Editing a minibinder against an LprI-like protein from Pantoea cypripedii

The target was a Pantoea cypripedii protein annotated as containing a lysozyme inhibitor LprI N-terminal domain, and the sequence used may represent just one domain. Its site was a mostly helical surface with a loop at one edge.

Target sequence: MKKINALFIFLFFYSVLCHSAGTQIEIEQLQEINDRSFEKMEAARKEVNKSIENQIKNTPERKKSILDLKKSWESTIQKKCTVEIYESLNTDAEIATRNRCLSLEYLKEKIFFDNVYP

The starting binder, 66 residues long: MSEEARRIASELSELAREVFENPDDDAKKVLDEIEDRAKAIQNAYPDVNPSVLLQSVKQARRMIFN

This is the structural model for those sequences.
């Protein structure tokens, strides 16, 4: 009994120490997750900008309409993603969850501009 | 004290979201104010960790001004 109790006490202390080290690692992992999700979202946003630039180059007479749509579309997806990620707001998951939502919305926007007016 | 600092950090996070959703001519000024207040919280109340708020401000600047 005392030998078993000492083993459980040792395992408890070891678990606490691992949890504290895991907490430091968790903070760094969260920052990396957030930064990685942001870079993926930025890459998707840059692809939209490239698609829009090609459309303006090919149909310069439609530049104003294209840019007006871009502005409205991108304002809408910001608001849409805030609604969609409601459960993640004010949590550690908010940044990455928003960035994943935006990445998918930018992909849809890119597909539209790639295929409008051949 | 630290409850009030947490409440202020939460309010700053909500304000950053509003800037991010509807950027206007004042967006830079508001993000600068949020960053200054978050750093003041970090210095005065180390138990209130505003690192996620500061990361949000950094990302919002890149979205709006890049």
């Amino acid at each position: 009994m005392k030998k078993i109790n000492a083993l459980f006490i040792f395992l408890f202390f070891y678990s606490v120490l691992c949890h504290s080290a895991g907490t430091q690692i968790e903070i760094e992992q969260l920052q990396e997750i957030n930064d990685r999700s942001f870079e993926k979202m930025e890459a998707a946003r840059k692809e939209v900008n490239k698609s829009i630039e090609n459309q303006i180059k090919n149909t310069p007479e439609r530049k104003k309409s294209i840019l007006d749509l871009k502005k409205s579309w991108e304002s809408t997806i910001q608001k849409k993603c805030t609604v969609e990620i409601y459960e993640s707001l004010n949590t550690d998951a908010e940044i990455a969850t928003r960035n994943r939502c935006l990445s998918l919305e930018y992909l849809k926007e890119k597909i539209f501009f790639d295929n409008v007016y051949p | 004290m630290s409850e009030e600092a947490r409440r202020i950090a939460s309010e700053l996070s909500e304000l950053a979201r509003e800037v991010f959703e509807n950027p206007d001519d004042d967006a830079k000024k508001v993000l600068d104010e949020i960053e200054d207040r978050a750093k003041a919280i970090q210095n005065a109340y180390p138990d209130v960790n505003p690192s996620v708020l500061l990361q949000s401000v950094k990302q919002a600047r890149r979205m709006i001004f890049n």

All structures and binding outcomes here were computer predictions, and none was measured.

The binder began with two helices against the target. From helix 1, R17 reached the target's L89, N90, E94 and R98, while E21 hydrogen-bonded to T82. From helix 3, V52 met the target's I95, Q55 met Q31, N34, D35 and I95, and Q59, R62 and M63 gathered around F38. Each step edited the binder and was compared with the parent, the best design up to that point.

The first step combined E21Q, Q55M and S56Y, for a predicted loss. In the parent, E21 had bonded to the target's T82, Q55 had hydrogen-bonded to N34, D35 and the backbone of Q31, and S56 had grazed I95. The variant could not be placed reliably, so its contacts were unknown. Methionine cannot reproduce an amide's hydrogen bonds and tyrosine needs far more room than serine, but no one edit could be blamed.

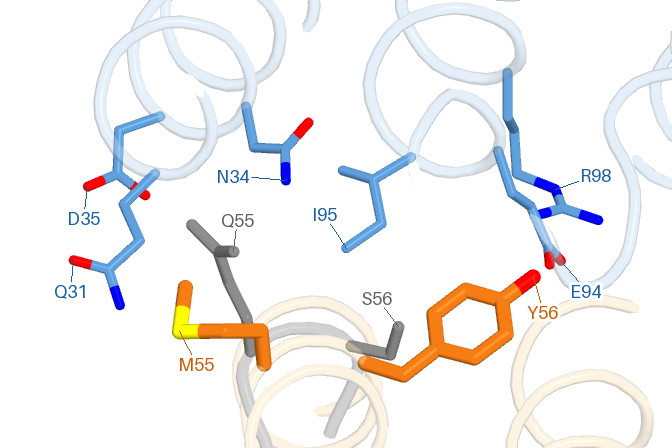
Q55M and S56Y, overlaid on the parent's pose near Q31, N34, D35 and I95, with old side chains in gray, new ones in orange and target residues in blue. The close-ups each come from a single predicted structure, whose polar contacts are dashed; a bond that most other predictions lack is treated as absent in the text.

S56G, on helix 3, was predicted to be tolerated. Glycine brushed the target's I95 much as serine had, although the binder's Q55 lost its own contact with I95. The serine hydroxyl apparently contributed little, and with no gain the parent stayed.

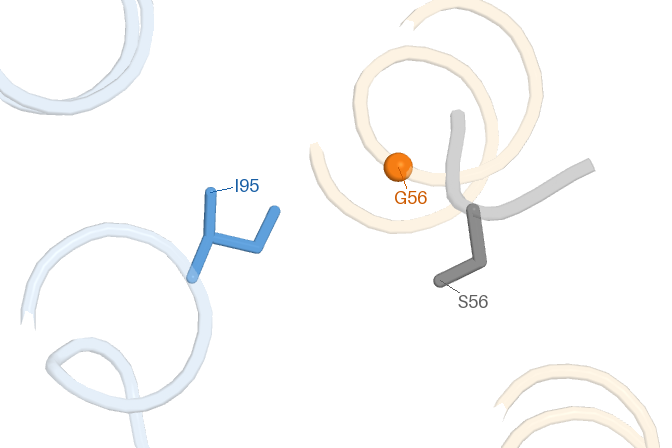
S56G beside the target's I95.

R17A, F20E and Q59E together scored below the parent. R17 had formed a salt bridge with the target's E94, F20 had skimmed Q78, and Q59 had rested against F38. The model could not settle on a binding mode for the variant. Removing an arginine and adding two acids may have suited the acidic residues of this site poorly, though the effects could not be separated.

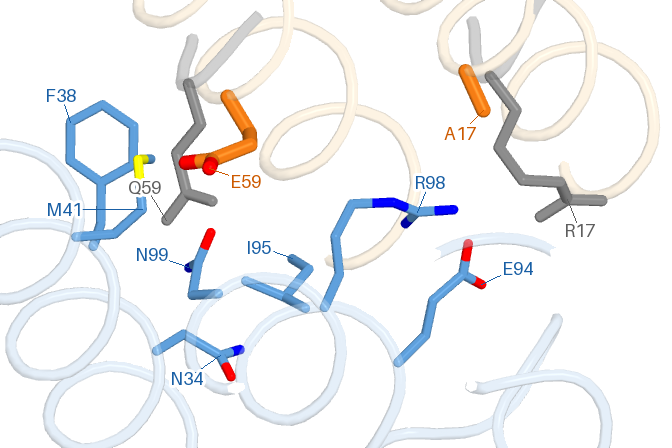
R17A and Q59E, overlaid on the parent's pose, with the target's F38, E94 and R98.

The combination of V52M, Q55H and R62V was expected to hurt. These helix 3 edits replaced the valine against the target's I95, the glutamine bonded to N34 and D35, and the arginine that lay on F38 and paired with E39. No dependable complex emerged. Valine could not have kept that salt bridge, but either other edit might also have contributed.

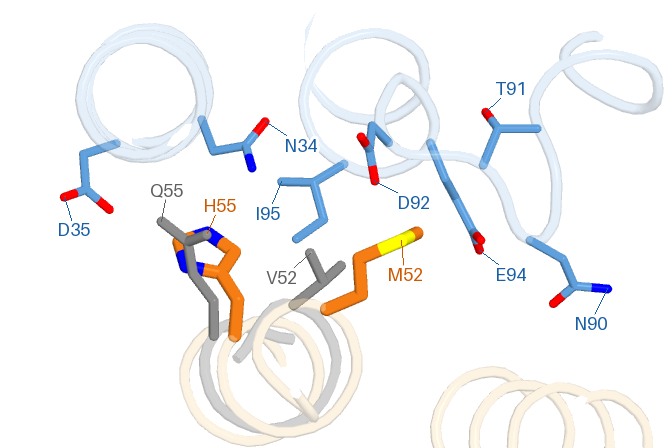
Q55H and V52M, overlaid on the parent's pose, near the target's N34, D35 and I95.

N66A made the binder less likely to bind, by the model. This terminal asparagine had made only glancing contact with the target's R45, yet the alanine variant had no trustworthy placement. So light a contact did not explain the result.

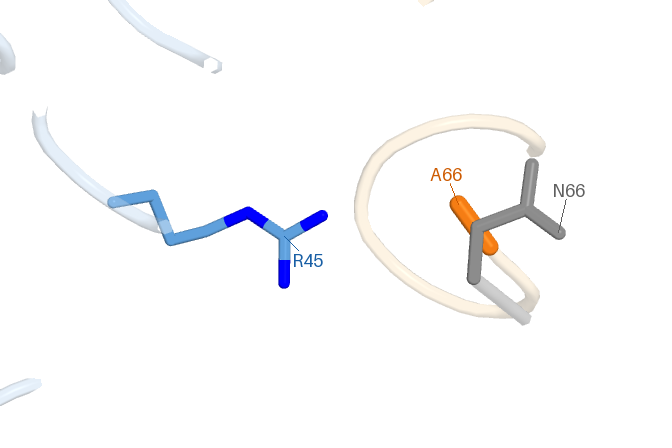
N66A, overlaid on the parent's pose, beside the target's R45.

R17Q was predicted to be damaging. The arginine had lain against the target's L89 and R98, hydrogen-bonded to N90 and formed a salt bridge with E94, whereas the variant's position was uncertain. Glutamine is shorter and neutral, so this single edit suggested that arginine's reach or its pairing with E94 outweighed any repulsion from nearby R98.

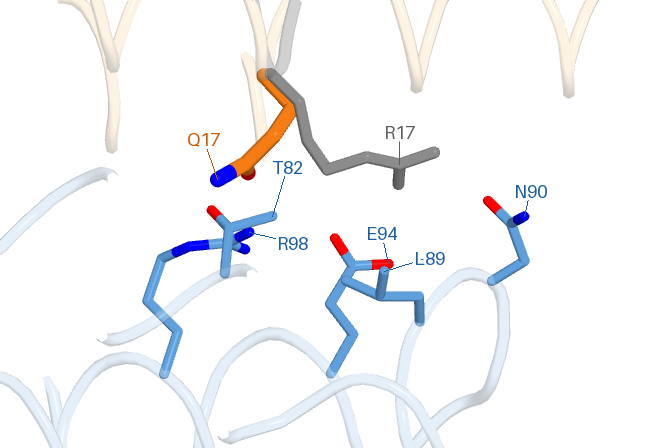
R17Q, overlaid on the parent's pose, among the target's L89, N90, E94 and R98.

Next came F20R, S56E and M63E, a predicted loss. F20 and S56 had been only lightly engaged, with the target's Q78 and I95, while M63 had nestled against F38 and M41. The new contacts could not be established. A carboxylate is a poor partner for that hydrophobic pair, which made M63E a plausible but unproven culprit.

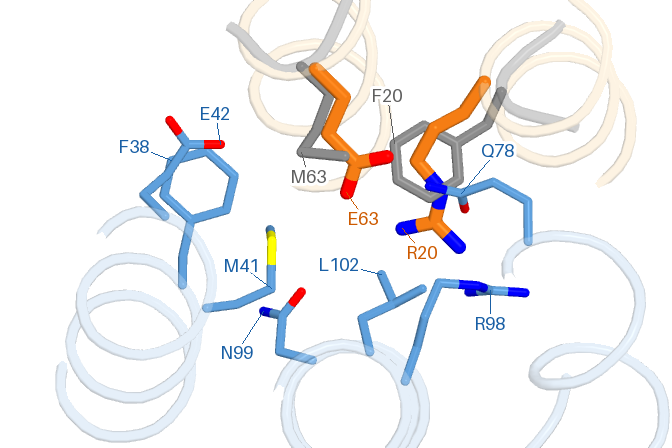
M63E and F20R, overlaid on the parent's pose, with the target's F38, M41 and Q78.

S10N, on helix 1, was predicted to be advantageous. Serine had made no lasting contact with the target, whereas asparagine rested against N90 in the loop. The slightly longer side chain seemed to close a gap at the edge of the interface. This variant became the parent.

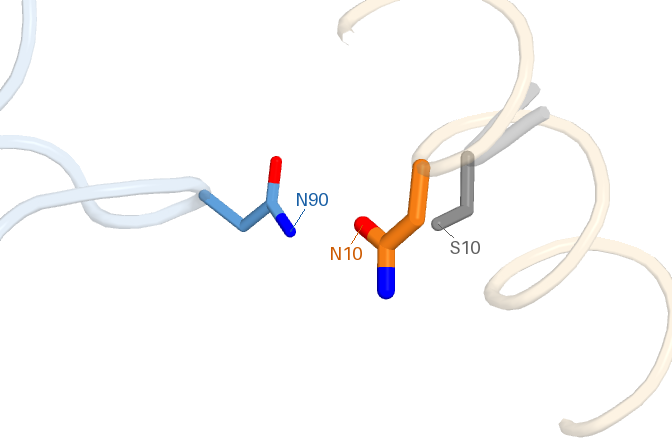
S10N beside the target's N90.

Q55S scored below that new parent. Glutamine had fitted against the target's Q31, N34 and I95 while hydrogen-bonding to N34, D35 and the Q31 backbone. With serine, the model found no convincing arrangement. A hydroxyl is polar too, but was probably too close to the helix to span those partners.

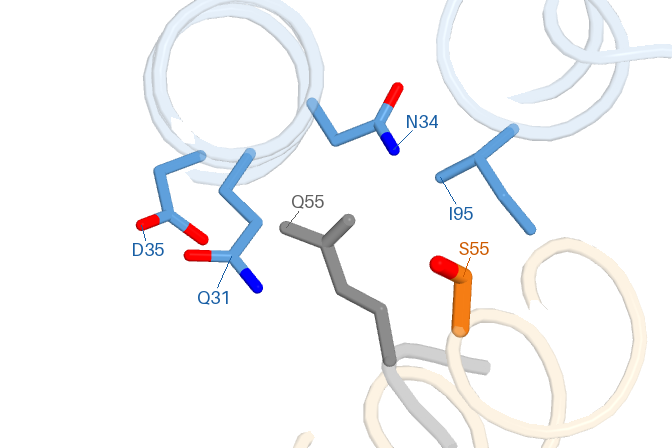
Q55S among the target's Q31, N34, D35 and I95.

S13E, one helical turn from N10, was expected to hurt. Serine had just grazed the target's N90, and the glutamate variant could not be positioned with confidence. The target's E94 lay nearby, so repulsion between carboxylates was a reasonable guess.

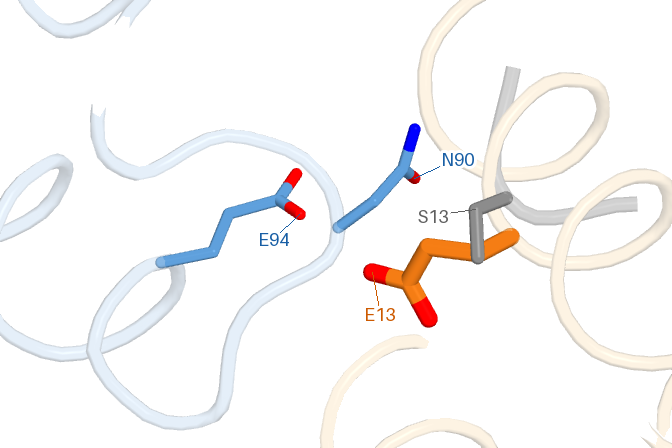
S13E near the target's N90 and E94.

With N10D, predicted binding was about unchanged. Aspartate sat against the target's N90 as asparagine had. The two have nearly the same shape, which suggested that size mattered more here than charge. The parent kept N10.

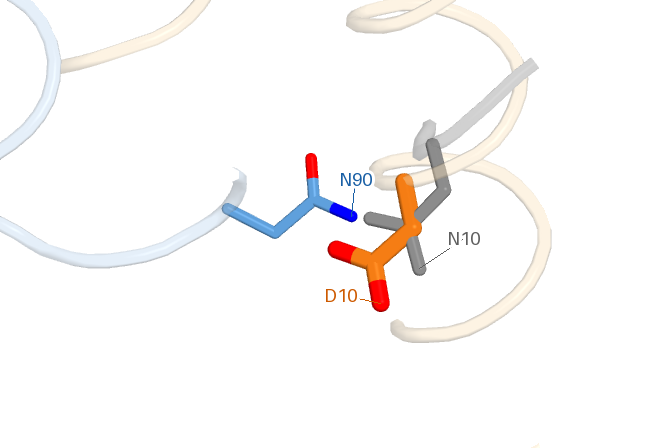
N10D beside the target's N90.

R17S, Q55G and R62H together brought a large predicted loss. The edits removed the arginines that had paired with the target's E94 and E39, along with the glutamine bonded to Q31, N34 and D35. The variant's placement was unresolved. Weakening both helices at once probably left too little to hold it, although each edit's share was unknown.

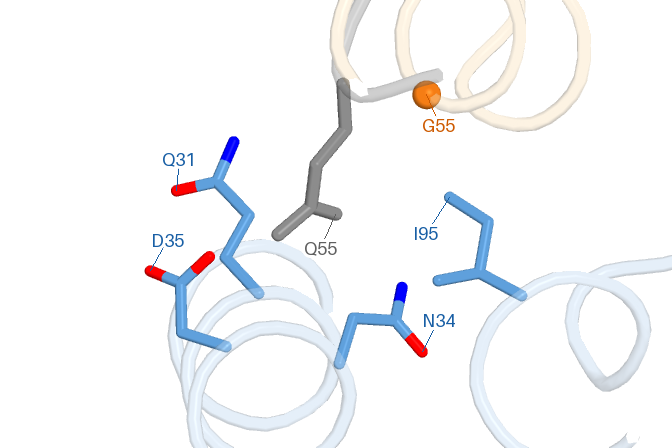
Q55G, overlaid on the parent's pose, with the target's Q31, N34, D35 and I95.

Q55A left the binder less likely to bind, by the model, and again no reliable complex appeared. Alanine favors helices, but its methyl group cannot hydrogen-bond to the target's Q31, N34 or D35. Taken with Q55S, this pointed to a need for glutamine's length and probably its amide.

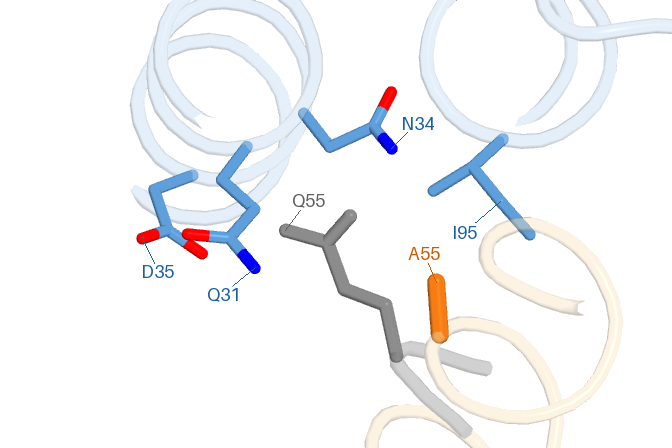
Q55A among the target's Q31, N34, D35 and I95.

R17K was predicted to be strongly damaging. Lysine kept the positive charge, yet the model could no longer place the binder securely. Arginine's broad, flat guanidinium group can pair with a carboxylate such as the target's E94 while lying against neighbors such as L89 and R98. Since glutamine had also scored below arginine, that particular shape and reach seemed to matter, and charge alone was insufficient.

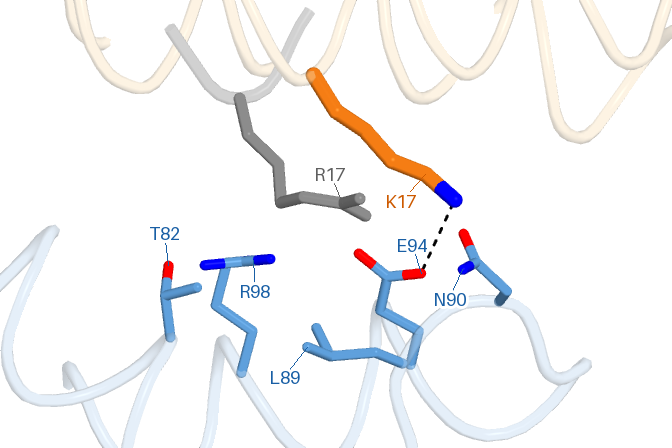
R17K among the target's L89, N90, E94 and R98.

S13M gave a predicted gain. Where serine had skimmed the target's N90, methionine lay against E94, and the binder shifted its position. A long, uncharged side chain could plausibly cover the aliphatic part of E94 without the repulsion suspected for S13E. M13 joined N10 in the parent.

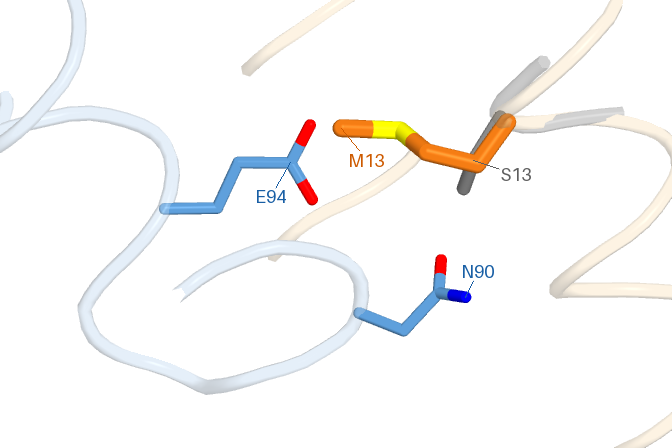
S13M near the target's N90 and E94.

R62G scored below this parent. Arginine had lain across the target's F38 and formed a salt bridge with E39. Glycine did neither, making only faint contact with E42 and R45 as the binder moved. The lost interactions offered a likely explanation, and glycine may also have loosened the end of helix 3.

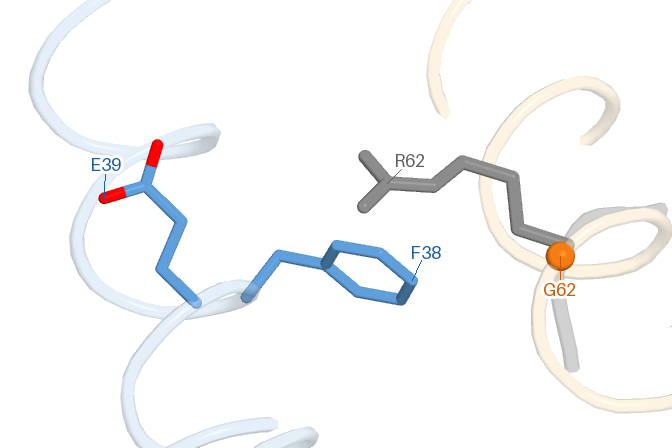
R62G beside the target's F38 and E39.

F20L, on helix 1, was expected to help greatly. In this parent the phenylalanine had pressed against the target's Q78, whereas leucine touched it only lightly. The binder shifted, and its R17 lost a hydrogen bond to the target's N90. These contacts did not account for the gain, though a smaller hydrophobic side chain may have let the helices seat better. L20 was carried forward.

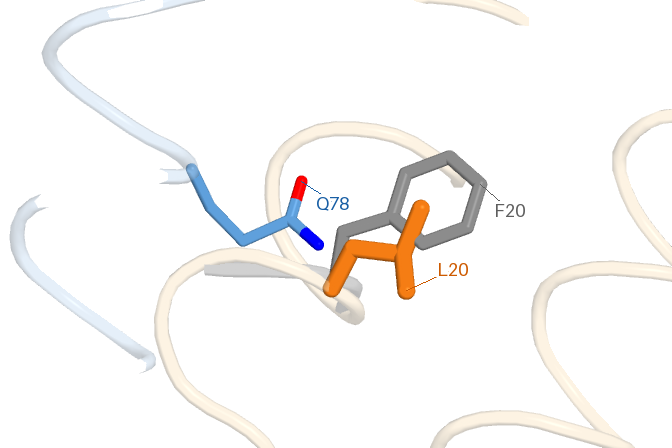
F20L beside the target's Q78.

A9V, N22D and V52N together were predicted to be advantageous. Position 9 on helix 1 made no steady target contact with either residue. In the following loop, D22 kept the hydrogen bond that N22 had made to the target's S75 and added a salt bridge with K79. On helix 3, N52 exchanged valine's contact with I95 for a hydrogen bond to D92. Either new polar interaction could have helped, but none of the edits was tested alone. All three were kept.

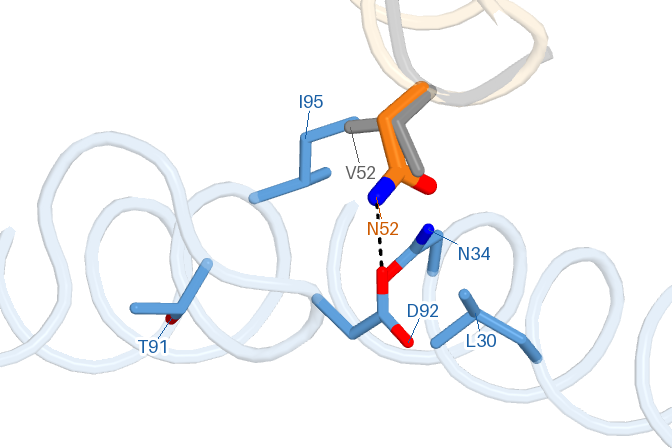
V52N near the target's D92 and I95.

That design was the best overall. It carried A9V, S10N, S13M, F20L, N22D and V52N, scored far above the start, and had a confidently predicted interface.

Final sequence: MSEEARRIVNELMELAREVLEDPDDDAKKVLDEIEDRAKAIQNAYPDVNPSNLLQSVKQARRMIFN

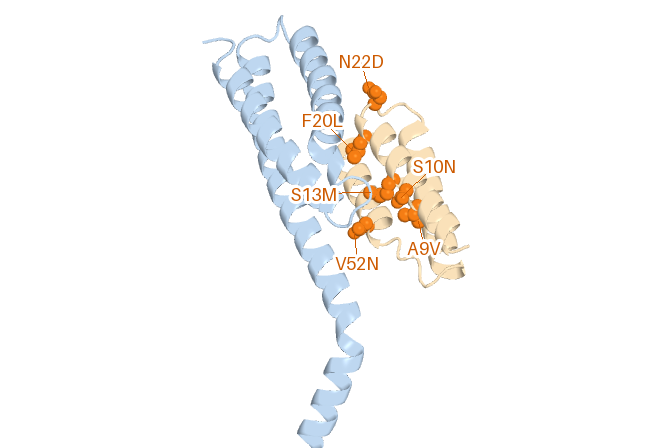
The final complex, with the target in pale blue, the binder in pale orange and the side chains that differ from the start as orange spheres.

For this target, the predictions favored three anchors on the binder: arginine at 17, paired with the target's E94 and lying against L89 and R98; glutamine at 55, hydrogen-bonded to Q31, N34 and D35; and arginine at 62, spanning F38 and E39. Binder residues Q59 and M63 also covered the target's F38, and E21 bonded to T82, although none of those was edited alone.

Around the anchors, the model preferred asparagine or aspartate at 10 against the target's N90, methionine at 13 against E94, and leucine over phenylalanine at 20 beside Q78. Aspartate at 22 facing the target's K79 and asparagine at 52 facing D92 were supported only as part of a group, and position 56 accepted serine or glycine. The predictions argued against shortening the anchors, substituting lysine at 17, placing glutamate at 13 and, for reasons that stayed unclear, replacing the terminal N66 with alanine.